Interviewer: The target is a bacterial cell surface protein: MSNVWDYDDFIFKGDELKGMTKQGKDKVKIDGLTDMVIPELTPDGLPVKSIGENAFYRRKLTSVVIPATVEYIGYDAFGVCNLTEVEIPDAVHTIDGFAFYRNKLKKVKLSKNVKTIAPSAFALNELENIDLPEGLEVIDTSSFYKNALTEVKIPSTVKKINMYAFLKNNIHSVDVPKTVKELHHAAFEPHTSVTLV

The starting minibinder is: SYLEELKGKLKKLIDSELDEKKLKKVIKEISDLKKEVEEYLDSLDEDDEDYEEVLMAFKYAETAALLIEIFEEGSTPEDKKEFAKFIAKMI

This is the structural model for those sequences.
């Protein structure tokens, strides 16, 4: 497949992708090119390390390839897109608040190096399952609010599961490791059977 | 500006002390303003001078609307109050 995306479709500041140029926006809006491939390098030859705040907010993307160089995905970076799946490269250590909220995600491959699932980062999606990485420490406020999860395995590295993290899912029972020191009473639905293991 | 107006209404939500009448009024005001901002945004070309300001206001309104939806899930006044503090921190 030829890659129809190039540097001139994006706005950069240093190693950060800030958003799309008019040319890039027109490719999505007018040409219907909704399968985004983000370049690995900026025009200045720097590895793209950050996807900036709101970079693709409300762009009608159906898929995105995030290059392995990316270390940070900013606040609301892919909010309100039409993404059905995403692979978050292992170099990513930070997924900021609302980064993927209100998409159509059915499948997410998380970076193995993420320590926190930030507030509302995956809220309002269609996830039926999620593989949480070993090394994950915090599942923050509303991070998986209103998905379709039927189960979730909580890694023993997790220390905090915050308010509403899994509210409005289909989880009937969950094992929570005793190493989770801060389990918010409203992290799950009231009817979810929580077992400390 | 739309953004300043939205920020003011969200402050009212936080200041409501979780009074249900005040909350419903503020939530409706935010919803109505979001609709107005969206309609104006839809009328603009992306190279209009106002576009970026109006887009930012709309993004703020969308985030506020999501946070309010989650806020309303709270089953106790204590949970709602705790989440309101979170809203204040995120906005």
């Amino acid at each position: 497949m030829s890659n129809v995306w190039d540097y001139d479709d994006f706005i950069f500041k240093g190693d950060e992708l800030k958003g799309m140029t008019k040319q890039g926006k027109d490719k999505v809006k007018i040409d219907g090119l909704t399968d985004m491939v983000i370049p690995e390098l900026t025009p200045d030859g720097l590895p793209v390390k950050s996807i900036g705040e709101n970079a693709f907010y409300r762009r009608k993307l159906t898929s995105v390839v995030i290059p392995a160089t990316v270390e940070y995905i900013g606040y609301d970076a892919f909010g309100v897109c039409n993404l059905t799946e995403v692979e978050i490269p292992d170099a990513v250590h930070t997924i900021d608040g609302f980064a993927f909220y209100r998409n159509k995600l059915k499948k997410v491959k998380l970076s193995k190096n993420v320590k926190t699932i930030a507030p509302s980062a995956f809220a309002l999606n269609e996830l039926e399952n999620i593989d949480l990485p070993e090394g994950l420490e915090v599942i923050d406020t509303s991070s998986f609010y209103k998905n379709a999860l039927t189960e979730v395995k909580i890694p023993s590295t997790v220390k905090k599961i915050n308010m509403y993290a899994f509210l409005k899912n289909n989880i009937h029972s969950v094992d929570v490791p005793k190493t989770v020191k801060e389990l918010h009473h409203a992290a799950f639905e009231p009817h979810t059977s929580v077992t400390l293991v | 500006s739309y953004l300043e107006e939205l920020k003011g209404k969200l402050k009212k939500l936080i200041d409501s002390e979780l009074d249900e009448k005040k909350l419903k009024k503020v939530i409706k005001e935010i919803s109505d303003l979001k609709k107005e901002v969206e309609e104006y945004l839809d009328s603009l070309d992306e190279d209009d001078e106002d576009y970026e300001e109006v887009l930012m206001a709309f993004k703020y309104a969308e985030t506020a609307a999501l946070l309010i939806e989650i806020f309303e899930e709270g089953s106790t006044p204590e949970d709602k109050k705790e989440f309101a503090k979170f809203i204040a921190k995120m906005i």

Designer: Every structure and binding effect here is a computed prediction, not a measurement.

Interviewer: State how E82N with F83I, in the binder's fourth helix, alters the interaction.

Designer: E82 touches target M163 and hydrogen-bonds to H184, while F83 lies against target T141, M163 and Y164. The predicted interaction is greatly diminished. N82 keeps only M163, and I83 only Y164. The smaller side chains probably cannot span this patch, though either mutation could be responsible.

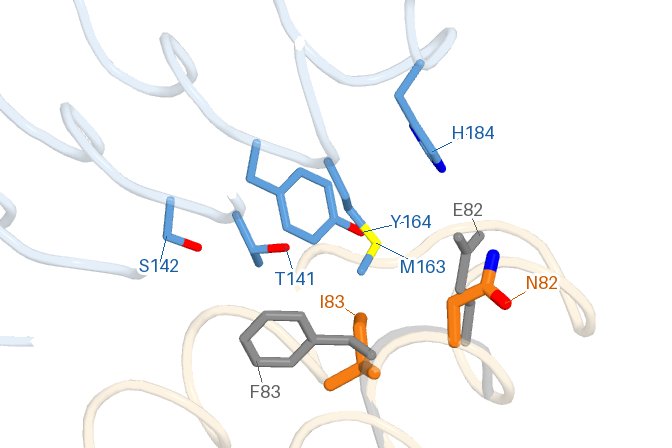
E82N and F83I near target T141, S142, M163, Y164 and H184, with old side chains gray, new ones orange and target residues blue. Only one of the repeated predictions is pictured each time, with dashes for its possible hydrogen bonds; only those that persist from model to model count as bonds in the text.

Interviewer: How does L41Y with D79Q stack up against the parent, still the starting design?

Designer: L41, in helix 2, grazes target R58; D79, in helix 4, touches target M163 and hydrogen-bonds to H185. The mutant is predicted to fall far behind. Y41 meets target Y57 and R58, while Q79 switches to target Y164. Losing the histidine bond may outweigh those gains.

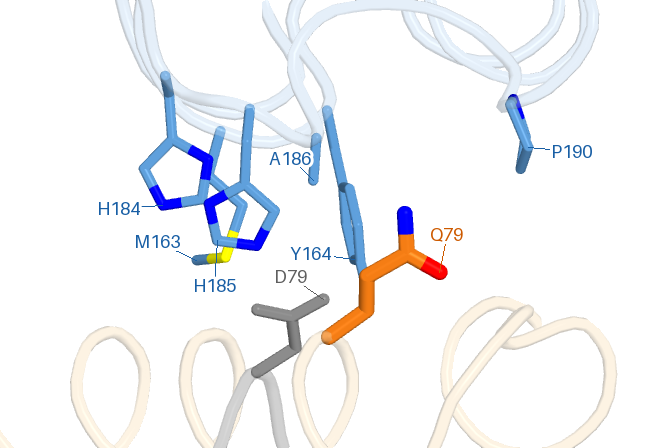
D79Q beside target M163, Y164, H184, H185 and P190.

Interviewer: Will L66F with S75E let the binder engage the target more strongly?

Designer: L66, in helix 3, rests on target F98, Y101 and L124; loop residue S75 has no steady partner. Yes, more strongly in the predictions, so this becomes the parent. F66 adds target S120, A123 and Y145, while E75 brushes target P190. The ring plausibly fills this aromatic-lined surface better, though its effect isn't isolated.

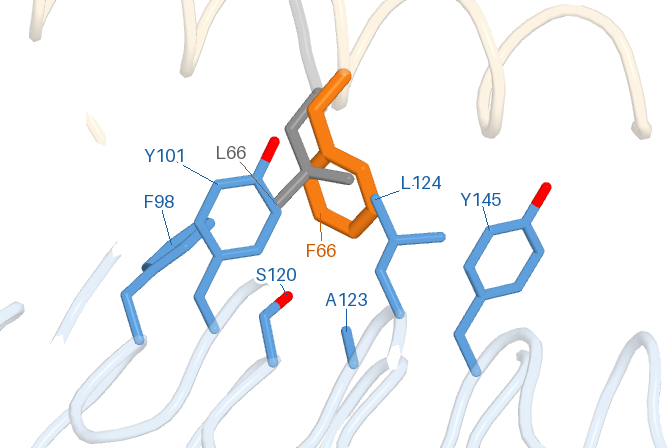
L66F among target F98, Y101, S120, A123, L124 and Y145.

Interviewer: Does E52K with E62K, both in helix 3, leave binding intact?

Designer: E52 forms a salt bridge with target K25; E62 forms one with target R102 and hydrogen-bonds to Y101. No, predicted binding is severely impaired. The mutant cannot be placed reliably, so its contacts are unknown, but those positive target residues would probably repel lysines.

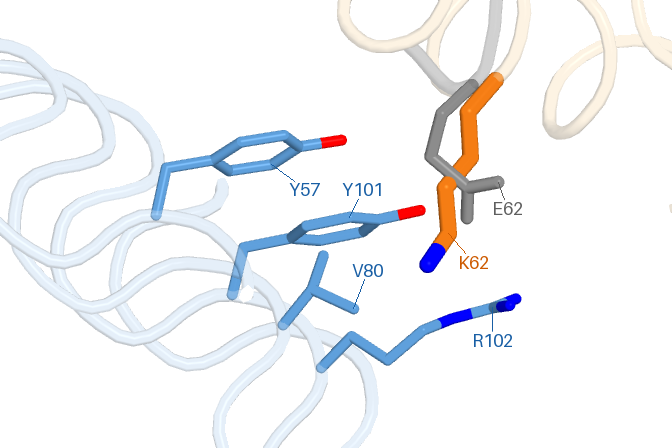
E62K, laid onto the parent's pose, with target Y57, V80, Y101 and R102.

Interviewer: True or false: E62D with E69D, in the same helix, changes binding very little.

Designer: E62 holds target Y101 and R102, and E69 pairs with target K146. False; predicted binding improves, making this the parent. D62 keeps both partners, while D69 has no lasting contact. The K146 bridge seems dispensable, and the shorter acid may fit position 62 better.

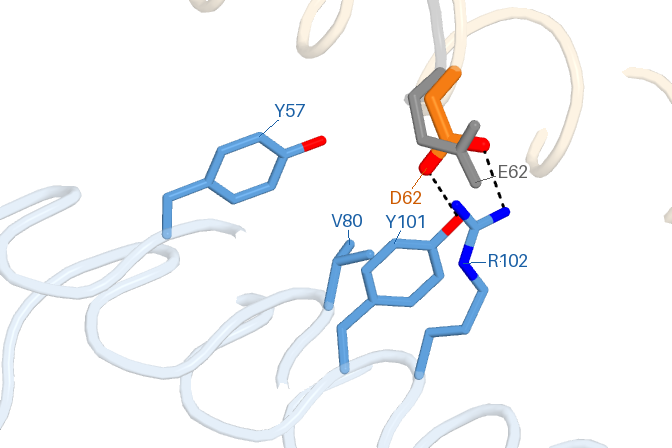
E62D beside target Y57, V80, Y101 and R102.

Interviewer: How's binding affected by D62E alone?

Designer: D62 bonds to target Y101 and R102. Binding is affected negatively, the predictions say. E62 keeps R102, but its hydrogen bond moves to target Y57, and binder K59 loses its bridge to target E53. This isolates a preference for aspartate, probably because its length suits both Y101 and R102.

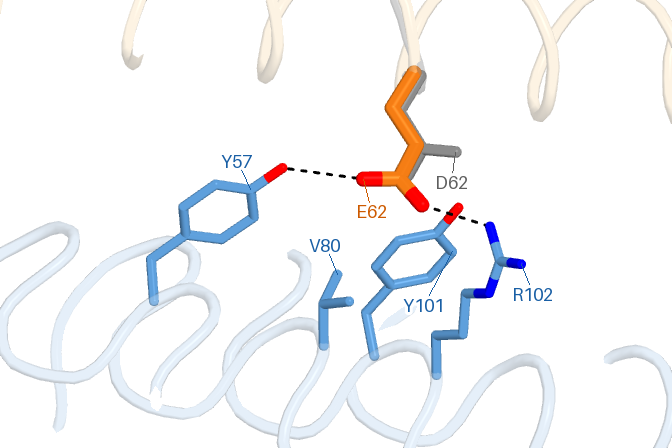
D62E beside target Y57, V80, Y101 and R102.

Interviewer: Tell me how F58Y alters the interaction.

Designer: F58, in helix 3, leans on target Y57 and R58. The modelled interaction is essentially unaltered, and the parent stays. The binder's tyrosine keeps both contacts and adds a hydrogen bond to target R102, which perhaps only repays the cost of taking its hydroxyl out of water.

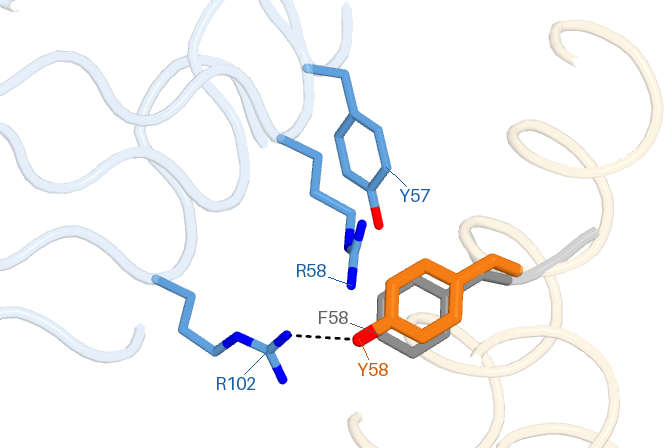
F58Y with target Y57, R58 and R102.

Interviewer: How does E75S with F86Y compare with the parent?

Designer: E75 now rests against target P190, and F86, in helix 4, against target P119 and T141. The mutant is far behind in predicted binding. S75 loses its contact, while Y86 keeps both partners. The lost loop contact or a poorly accommodated hydroxyl could be responsible; this pair cannot separate them.

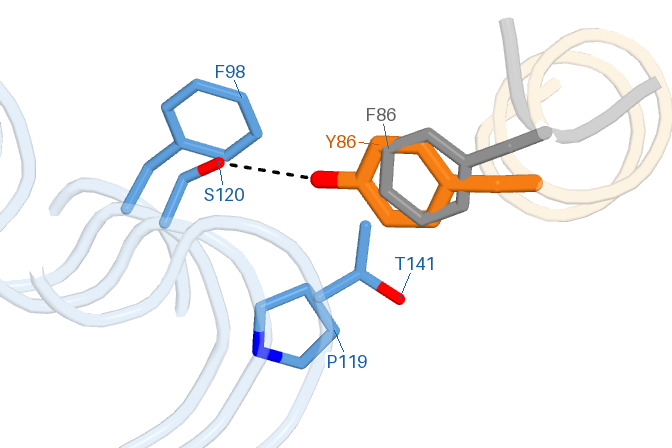
F86Y near target F98, P119, S120 and T141.

Interviewer: Will E73I with G74Y make the binder hold on more strongly?

Designer: E73, ending helix 3, hydrogen-bonds to target Y145, touches L167 and pairs with K168. The backbone of loop residue G74 bonds to target Y164. No, much less strongly, by prediction. I73 touches target Y145 and K168, and Y74 target L167 and P190, but all three polar links vanish. Bulk apparently cannot replace them, and the turn may need glycine's flexibility.

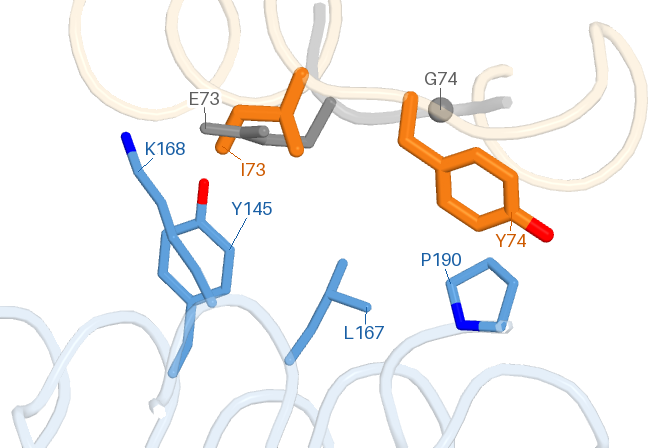
E73I and G74Y, the old binder laid onto the new pose, with target Y145, L167, K168 and P190.

Interviewer: Does E17I leave binding intact?

Designer: E17, in helix 1, makes no steady contact with the target. Yes, and predicted binding improves, so this becomes the parent. I17 has no target partner either, and binder F66 loses target S120. The contacts don't explain the gain.

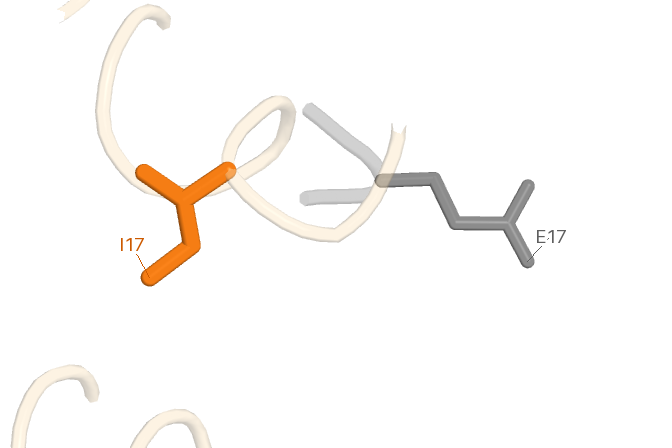
E17I, the old binder laid onto the new pose, with no target residue close enough to draw.

Interviewer: True or false: I70Y makes little difference to binding.

Designer: I70, in helix 3, nestles against target Y145 and Y164. False; computed binding deteriorates. Y70 keeps both and hydrogen-bonds to target S142, but binder E73 loses its bond to Y145, and binder E82 and F83 lose packing against target H184 and T141, respectively. The larger ring probably displaces its neighbours.

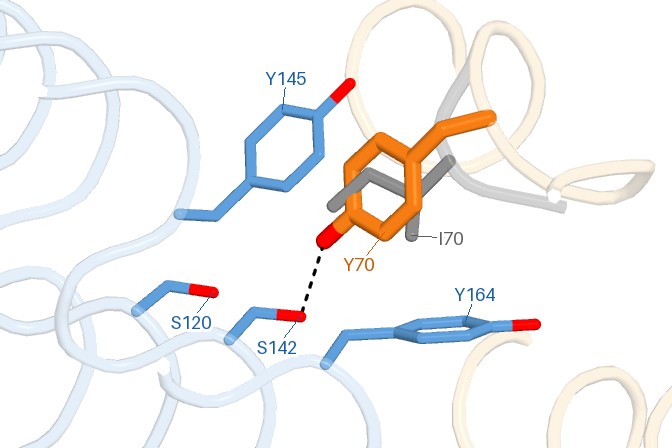
I70Y among target S120, S142, Y145 and Y164.

Interviewer: How's binding affected by M90S?

Designer: M90, late in helix 4, lies on target Y75 and F98. Predicted binding isn't really affected, and the parent stays. S90 only skims Y75, suggesting that the methionine's packing contributes little.

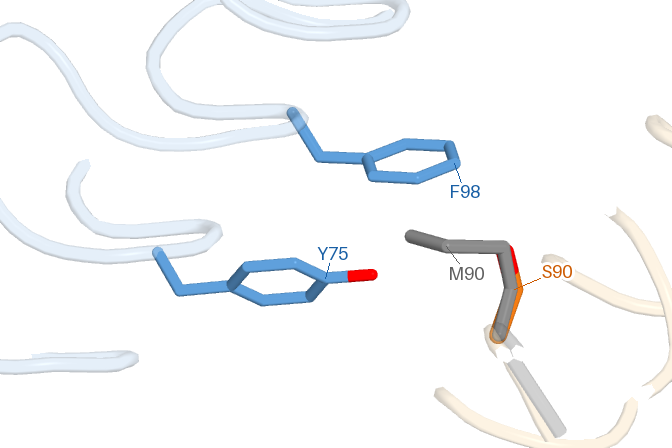
M90S with target Y75 and F98.

Interviewer: State how E46D alters the interaction.

Designer: Loop residue E46 touches target K29 and forms a salt bridge with R59. The predicted interaction is about the same, so E46 stays. D46 instead meets target K25, making a backbone hydrogen bond, and sits near the target's negative D26. The new contacts may roughly offset the losses.

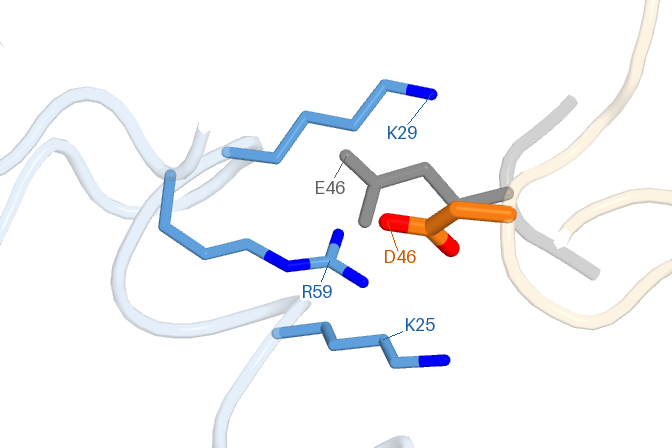
E46D near target K25, K29 and R59.

Interviewer: How does K59Y stack up against the parent?

Designer: K59, in helix 3, pairs with target E53, hydrogen-bonds to N54 and touches Y57 and D76. The mutant is predicted to fall behind. Y59 keeps the last two and bonds to target Y75, but gives up E53 and N54. This acidic patch probably prefers a positive charge.

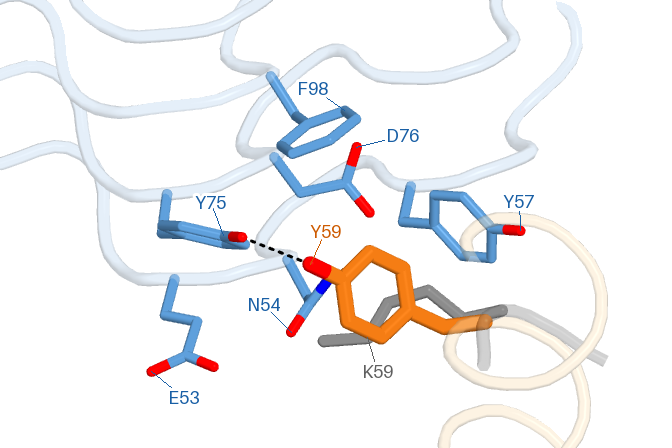
K59Y among target E53, N54, Y57, Y75, D76 and F98.

Interviewer: Will E46Y with I70K let the binder engage more strongly?

Designer: E46 contacts target K29 and R59, and I70 target Y145 and Y164. No, it is expected to engage far less strongly. Y46 touches target K25 and K29 and bonds to D26, losing the R59 bridge. K70 lies against target S142 and both tyrosines. Partly burying its charge may be costly, though neither mutation is isolated.

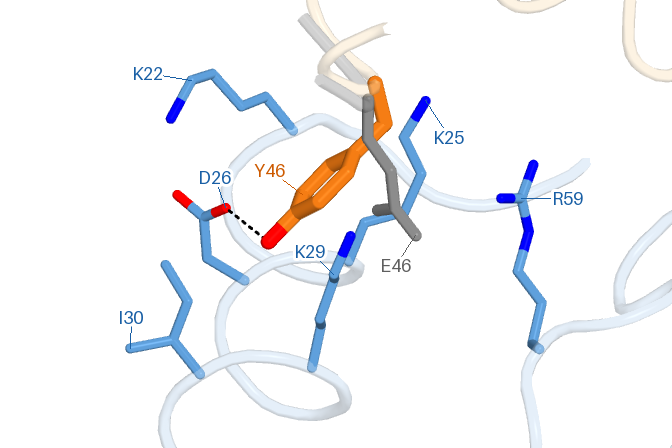
E46Y near target K22, K25, D26, K29, I30 and R59.

Interviewer: Which design comes out best overall?

Designer: The one carrying E17I, E62D, L66F, E69D and S75E, predicted to bind far better than the start: SYLEELKGKLKKLIDSILDEKKLKKVIKEISDLKKEVEEYLDSLDEDDEDYEEVLMAFKYADTAAFLIDIFEEGETPEDKKEFAKFIAKMI

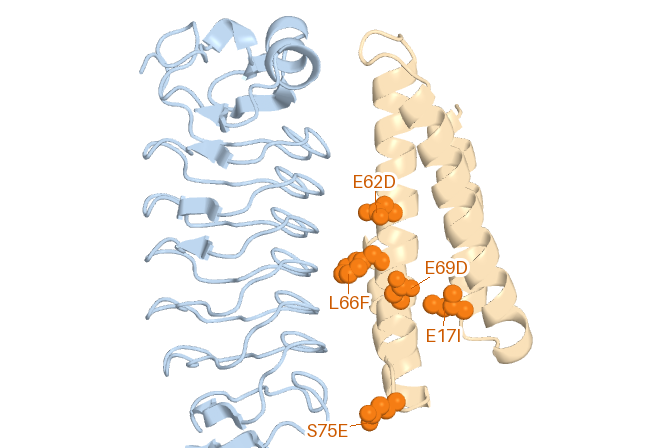
The final complex, target pale blue and binder pale orange, with side chains that differ from the start as orange spheres.

Interviewer: What does this target want from a binder?

Designer: Along binder helix 3, the predictions favor lysine at 59 for target E53, aspartate at 62 for target Y101 and R102, and compact, nonpolar isoleucine at 70 for target Y145 and Y164.

Less certainly, because these mutations come in pairs, they favor phenylalanine at binder positions 66, 83 and 86, glycine at 74, glutamate at 75, acids at 52 and 73 facing target lysines, and acids at 79 and 82 facing target histidines. The binder tolerates E46D, F58Y and M90S.

The predictions disfavor placing lysines opposite the target's positive residues, or accepting a bulky tyrosine's new contacts at the expense of existing salt bridges and hydrogen bonds.